Designing a minibinder against a winged helix DNA-binding domain-containing protein

The site on this winged helix DNA-binding domain-containing protein posed a mixed chemical problem. Its helices displayed leucines, alanines and aromatic rings alongside arginines and acidic residues, so a binder had to cover nonpolar surface while accommodating charges that are costly to remove from water.

Target sequence: MSLFAHASLEEVIHGRARLAILAFLSTVGKADFVTLRGEVRISDGNLSQHLKKLEDAGYIRLDKTMASGKPRTIANLTVEGRDAFYAYLDHLQSLLNAIPERGAEV

Starting binder, 90 residues: SEEDEGLSEEEKKRKKERKAFARVLKFVYKILLHRKYTKEGDMEKYKEELEKMDEVEKLFEEILEEIDKEGKELNDIQLIVKAIKRLNSR

Predicted starting complex, target first:
């Protein structure tokens, strides 16, 4: 049961596509759907599902706007999404620095 | 290394997946470098590293192929860690 909290957080970020989305948004802050599709190489049918999962987790906010009379969806990285992504990166960094716990100094 | 026209459909699929994941690895690596050089106050060094990102992406593709041939199943974070450690060892 205690692993559920870790699995839930890692499950939302664990997908390669969702990781790529958060990594890209961390550099630009926000992007529209067309830009995301071009930068994050996933199938067209799956990008919306990944964005919904990230929105449901509170990691992005989807804003609808009008551009040239057409609806446009903009994905914004939230503070929660940035913090979750950077926590993932901190975990990754700790693993990159890790020496086996037994004999860590040697 | 890869065979040319002799690749099975399964091998072609694996190669495509490696190319896609190598791109993800490049994004992650770039962010880690940015954090490192921001902390060290050496953004000139970061800019130098950015010039190498096409090469880094190709190196990640090669590294992912090496790891795949070793046959051990890794989850994504384990794979990312192993790939970055190998890149840093080169």
């Amino acid at each position: 049961m205690s692993l559920f909290a870790h699995a839930s957080l890692e499950e939302v970020i664990h997908g390669r596509a969702r990781l790529a989305i958060l990594a890209f948004l961390s550099t630009v802050g926000k992007a529209d759907f067309v830009t995301l599709r071009g930068e994050v190489r996933i199938s067209d049918g799956n990008l919306s599902q990944h964005l919904k999962k990230l929105e449901d987790a509170g990691y992005i906010r989807l804003d609808k706007t009008m551009a040239s009379g057409k609806p446009r969806t903009i994905a914004n990285l939230t503070v929660e999404g940035r913090d979750a992504f950077y926590a993932y990166l901190d975990h990754l960094q700790s693993l990159l620095n890790a020496i086996p716990e037994r004999g860590a100094e040697v | 290394s890869e065979e040319d026209e002799g690749l099975s459909e399964e091998e072609k699929k694996r190669k495509k997946e490696r190319k896609a994941f190598a791109r993800v690895l490049k994004f992650v690596y770039k962010i880690l470098l940015h954090r490192k050089y921001t902390k060290e106050g050496d953004m000139e060094k970061y800019k130098e590293e950015l010039e190498k990102m096409d090469e880094v992406e190709k190196l990640f593709e090669e590294i992912l192929e090496e790891i795949d041939k070793e046959g051990k199943e890794l989850n994504d974070i384990q794979l990312i860690v192993k790939a970055i450690k190998r890149l840093n060892s080169r």

All structures and binding effects here were computed, and none of the binders was made or tested. Each change was applied to the working design, the best binder up to that point.

1. K85L replaced a lysine in binder helix 3 that rested on target L96. Predicted binding was essentially unchanged, and the starting binder remained the working design. The leucine reached target I99 as well as L96, without evident benefit.

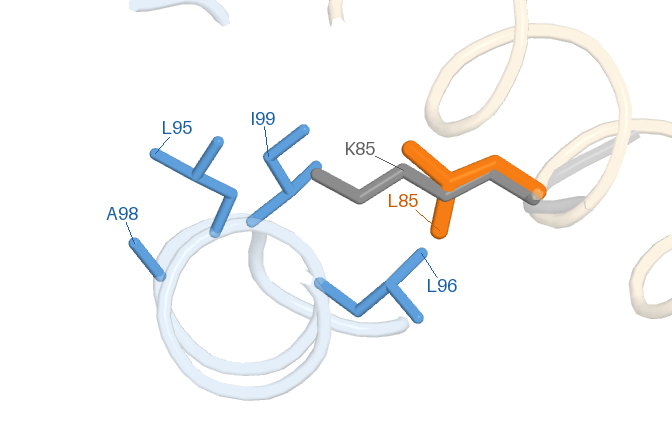
K85L near target L96 and I99, with the old side chain gray, the new one orange and target residues blue. Each close-up shows one of several predicted models, with close polar atoms joined by dashes; the text follows the consensus of the predictions, so the two can differ.

2. F21H altered a helix 1 phenylalanine that lay against target R16. The modelled interaction held steady, and F21 stayed. Histidine kept the packing and hydrogen-bonded to the arginine, but binder D76 lost its salt bridge there, so one polar interaction may have offset the other.

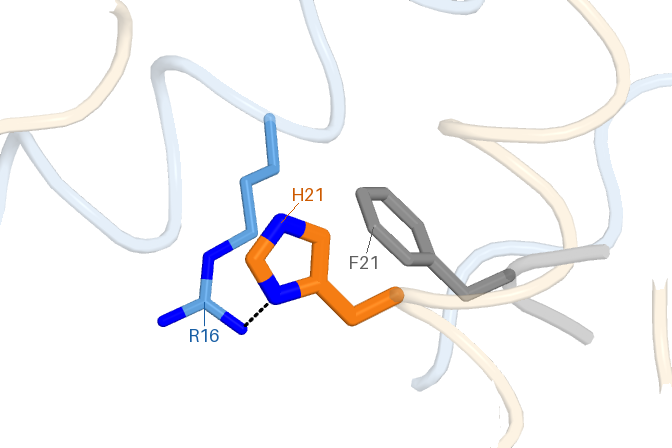
F21H beside target R16.

3. I77V shortened a helix 3 side chain that touched target Y88. The score did not separate the two designs, so I77 was retained. Valine still met the tyrosine, suggesting that the extra methyl group of isoleucine mattered little.

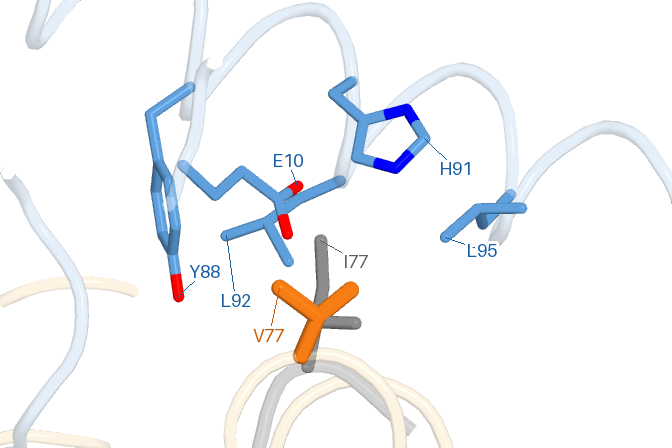
I77V with target Y88, H91, L92 and L95.

4. F27L exchanged a helix 1 ring that only grazed target A23 and E39. The predicted gain was large, and this became the working design. Leucine settled against target A23 and F24, while binder V24 gained contact with target A20. The smaller, branched side chain probably fitted this nonpolar patch where the rigid ring could not. The V24 contact was an unlikely explanation, since it had also appeared in the earlier, neutral designs.

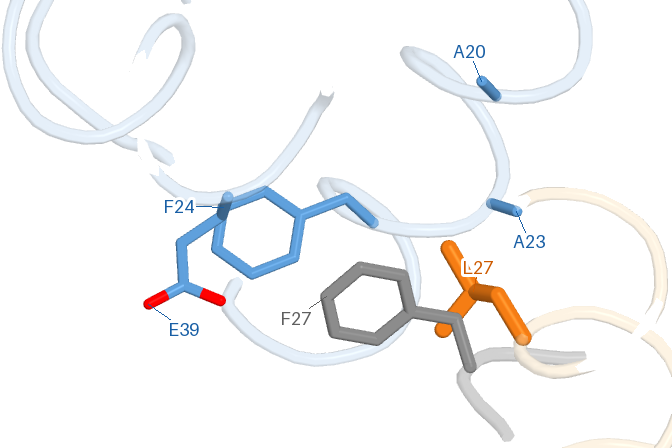
F27L among target A20, A23, F24 and E39.

5. I77F put a ring in place of the isoleucine lying on target Y88. There was no clear predicted gain or loss, and the change was dropped. Phenylalanine spread across target Y88, H91, L92 and L95. Together with the valine result, this suggested a position tolerant of nonpolar side chains of different sizes.

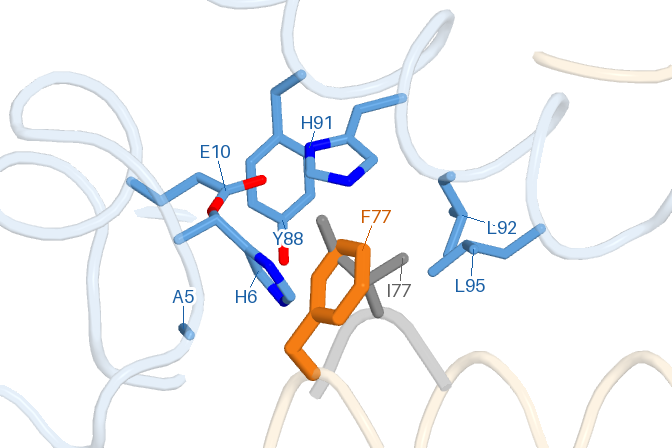
I77F alongside target Y88, H91, L92 and L95.

6. F21I swapped the ring against target R16 for a branched aliphatic group. It was predicted to diminish binding and was not kept. Isoleucine still touched the arginine, but binder V24 lost contact with target L19. A flat ring, which both phenylalanine and histidine offered, may have suited the planar end of arginine better.

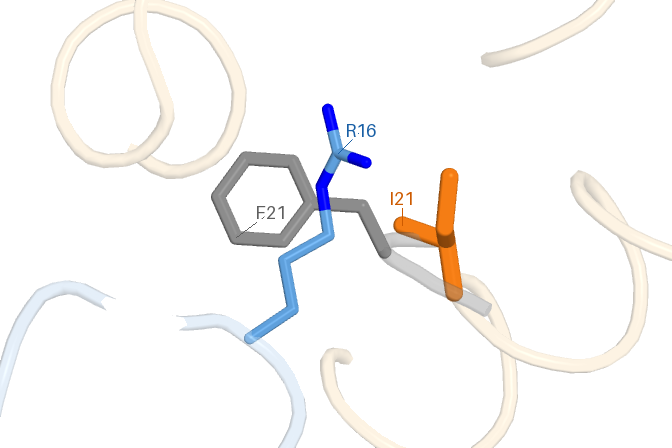
F21I next to target R16.

7. E17Y+F21K changed two helix 1 residues, a glutamate that brushed target S43 and the phenylalanine on target R16. The result was a far poorer predicted binder and was discarded. Its placement on the target was too uncertain for contacts to be read. Lysine might have been repelled by the arginine, but its effect could not be separated from the tyrosine's.

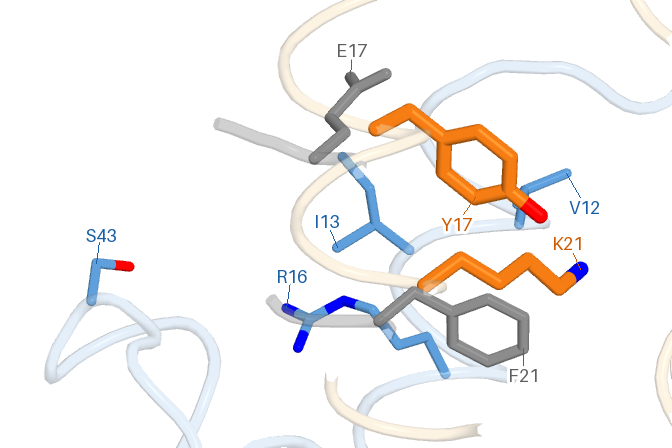
E17Y+F21K with target V12, I13, R16 and S43.

8. E17D+N88T shortened the glutamate near target S43 and replaced a helix 3 asparagine that had no lasting target contact. Predicted binding stayed level, and neither change was adopted. Aspartate hydrogen-bonded to the serine, while threonine found no partner. The new bond perhaps did little more than replace one to water.

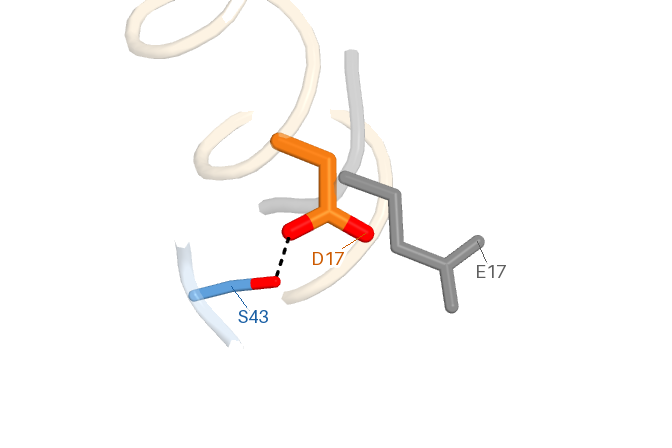
E17D beside target S43.

9. I31A+E51A trimmed a helix 1 isoleucine that contacted target A23, T27 and F85, and a helix 2 glutamate with no regular partner on the target. The pair was predicted to boost binding and joined F27L in the working design. A31 still touched target A23 and F85, and A51 remained out of contact. Binder L27 traded target A23 for V40, and binder V24 reached target R16. Less bulk at position 31 may have let the helix seat better, although neither change was tried alone.

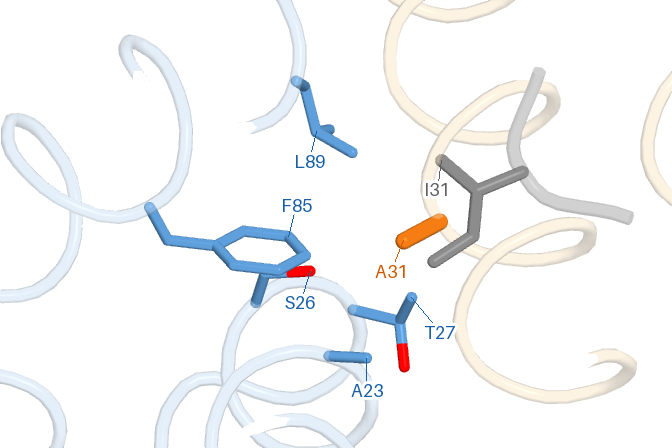
I31A among target A23, T27 and F85.

10. K85L was tried in this new background, where the lysine still lay on target L96. Once more the modelled interaction hardly moved, and K85 stayed. Leucine again added target I99, so extending the nonpolar contact here seemed to be worth little.

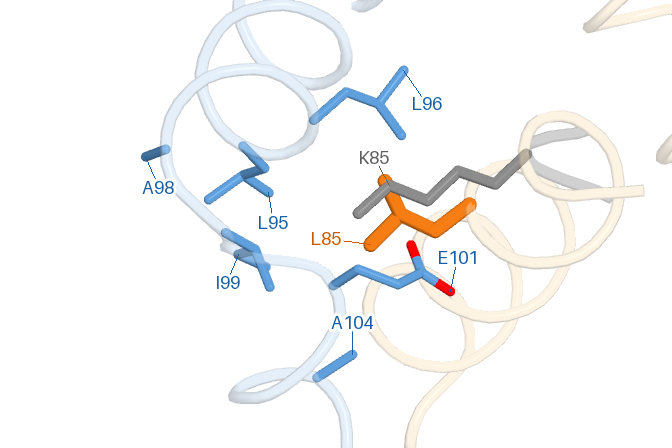
K85L with target L95, L96, A98 and I99.

11. E17D+V28F altered the glutamate, now without a stable target contact, and a helix 1 valine that touched target L19. This design was inferior by the score and was set aside. D17 made no lasting contact, whereas F28 met target L19, F85, Y88 and L89. However, binder R23 lost its hydrogen bond to the target E39 backbone, and binder V24 left target R16. Because E17D had been tolerated in design 8, crowding by the ring seemed the likelier cause.

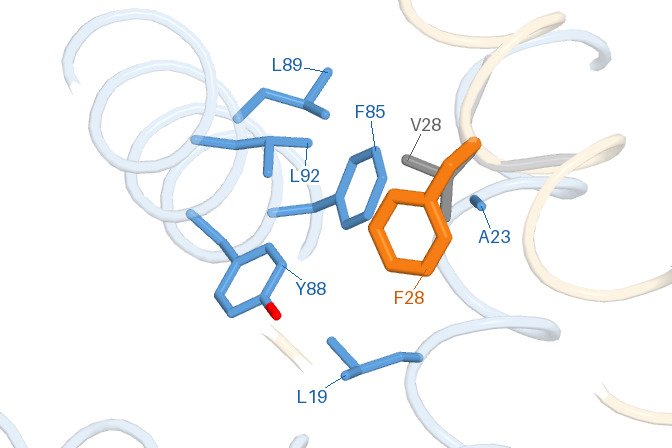
V28F among target L19, F85, Y88 and L89.

12. K16Q+L79R replaced a helix 1 lysine and a helix 3 leucine that only skimmed target S43 and R16, respectively. The pair was neutral for predicted binding and was not carried forward. The glutamine had no steady partner, and binder V24 lost contact with target R16. The new arginine sat near that same positive residue, where water may have screened the repulsion.

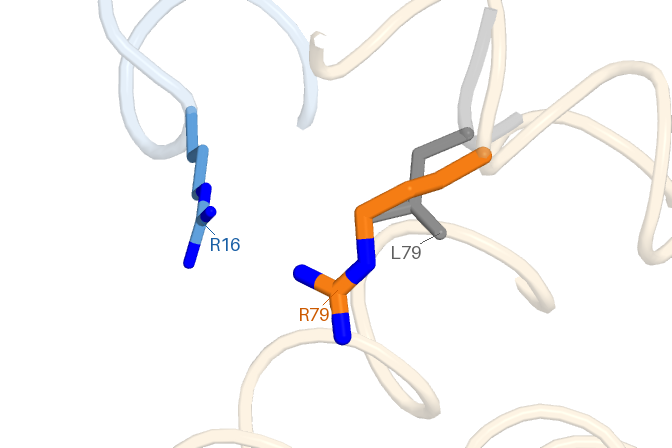
L79R near target R16.

13. L32F enlarged a helix 1 residue packed against target L89 and L92. It gave a comparable predicted binder, so L32 remained. The ring added target Q93 and L96, but binder I77 lost target H91 and L95, possibly an even exchange of packing.

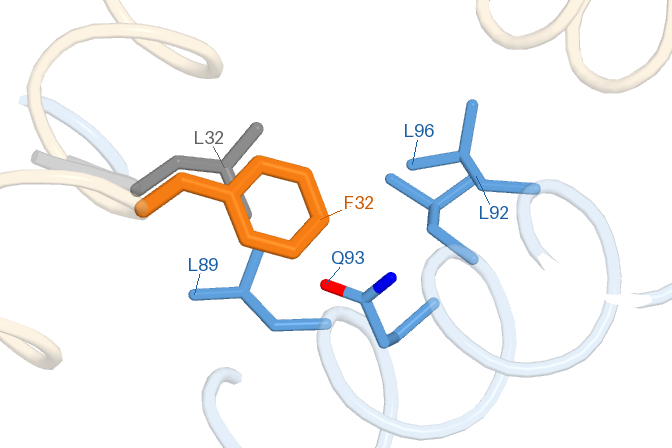
L32F with target L89, L92, Q93 and L96.

14. E57Y removed the helix 2 carboxylate that formed a salt bridge with target R41. Little changed in predicted binding, and the working design stood. Tyrosine made no stable target contact, and binder R23, V24 and L27 lost their links to target E39, A20 and V40, respectively. The contacts did not explain why this cost so little.

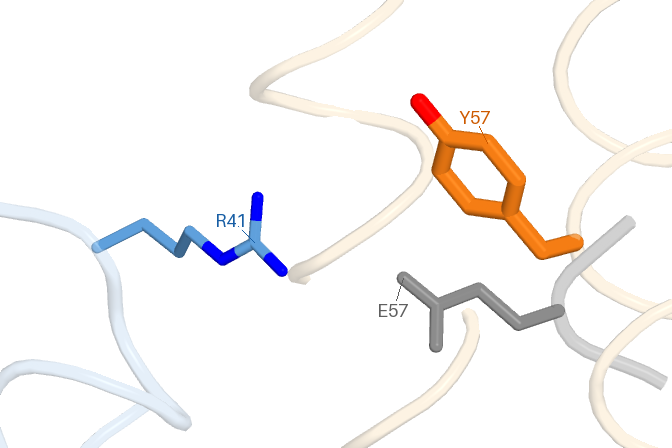
E57Y beside target R41.

15. H34T+D76Y changed a helix 1 histidine resting on target T27 and the helix 3 aspartate salt-bridged to target R16. The modelled interaction got weaker, and both changes were dropped. Threonine kept the T27 contact and tyrosine lay against target R16 and L19, while binder L27 and I77 lost target V40 and H91, respectively. Losing the charge pair was a plausible cause, but design 2 had tolerated that loss with a new hydrogen bond present, and tyrosine's bulk or H34T could also have contributed.

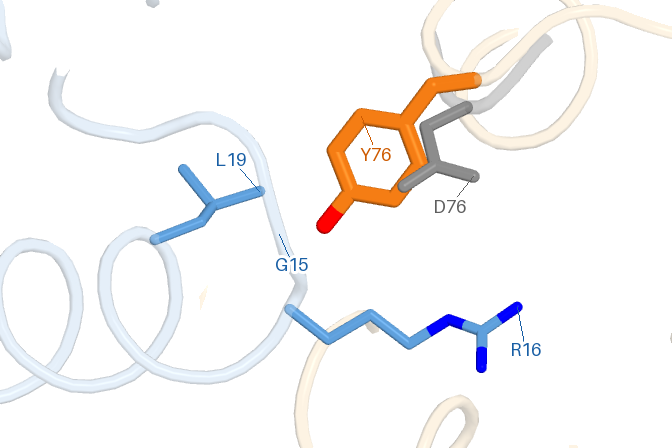
D76Y with target G15, R16 and L19.

16. R35Q replaced a helix 1 arginine that packed against target Y86 and L89, hydrogen-bonded to the Y86 backbone and formed a salt bridge with target D90. The design roughly tied by the score, and R35 was kept. Glutamine still touched L89 and hydrogen-bonded to D90, which may have compensated for the missing charge pair.

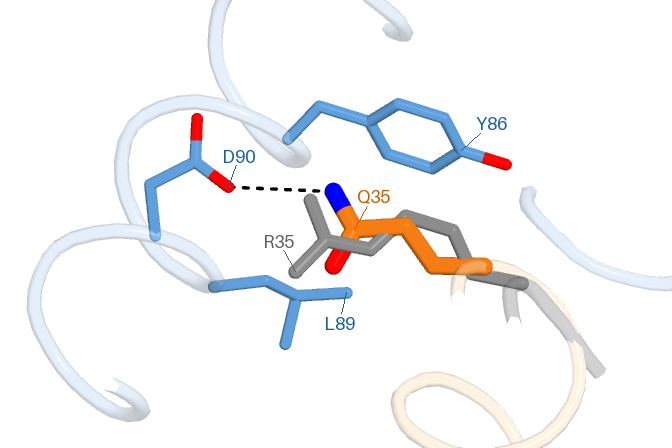
R35Q alongside target Y86, L89 and D90.

The best overall was design 9, carrying F27L+I31A+E51A. It was a far better predicted binder than the start, with a confidently modelled interface.

Final sequence: SEEDEGLSEEEKKRKKERKAFARVLKLVYKALLHRKYTKEGDMEKYKEELAKMDEVEKLFEEILEEIDKEGKELNDIQLIVKAIKRLNSR

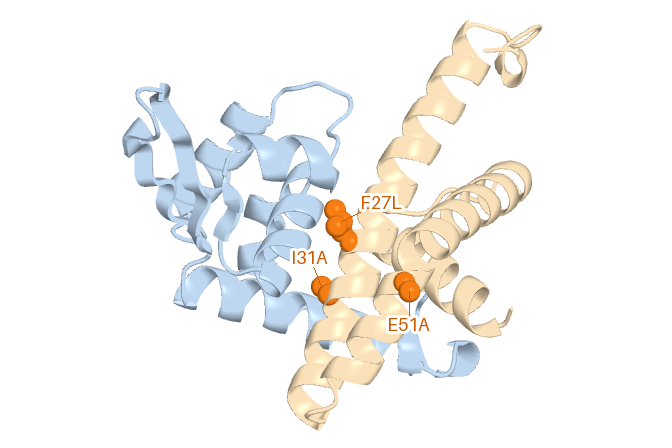
The final complex, with the target pale blue, the binder pale orange and side chains that differ from the start as orange spheres.

The predictions favored a nonpolar face of modestly sized side chains on binder helix 1. V24, L27, V28, A31 and L32 covered target L19, A20, A23, F24, V40, F85, L89 and L92, with leucine rather than phenylalanine at position 27 the clearest preference. On helix 3, binder I77, I80, V81 and I84 covered the target helix from Y88 to L96. Around these patches, the favored design kept a ring at binder position 21 and an aspartate at 76 beside target R16, and a hydrogen-bond donor at 35 for target D90.

The predictions argued against isoleucine at binder position 21 and, less certainly because they came in paired changes, against lysine there or aromatic rings at 28 and 76. Extra nonpolar contact at 32, 77 or 85 brought no predicted gain, suggesting that fit counted for more than reach on this target.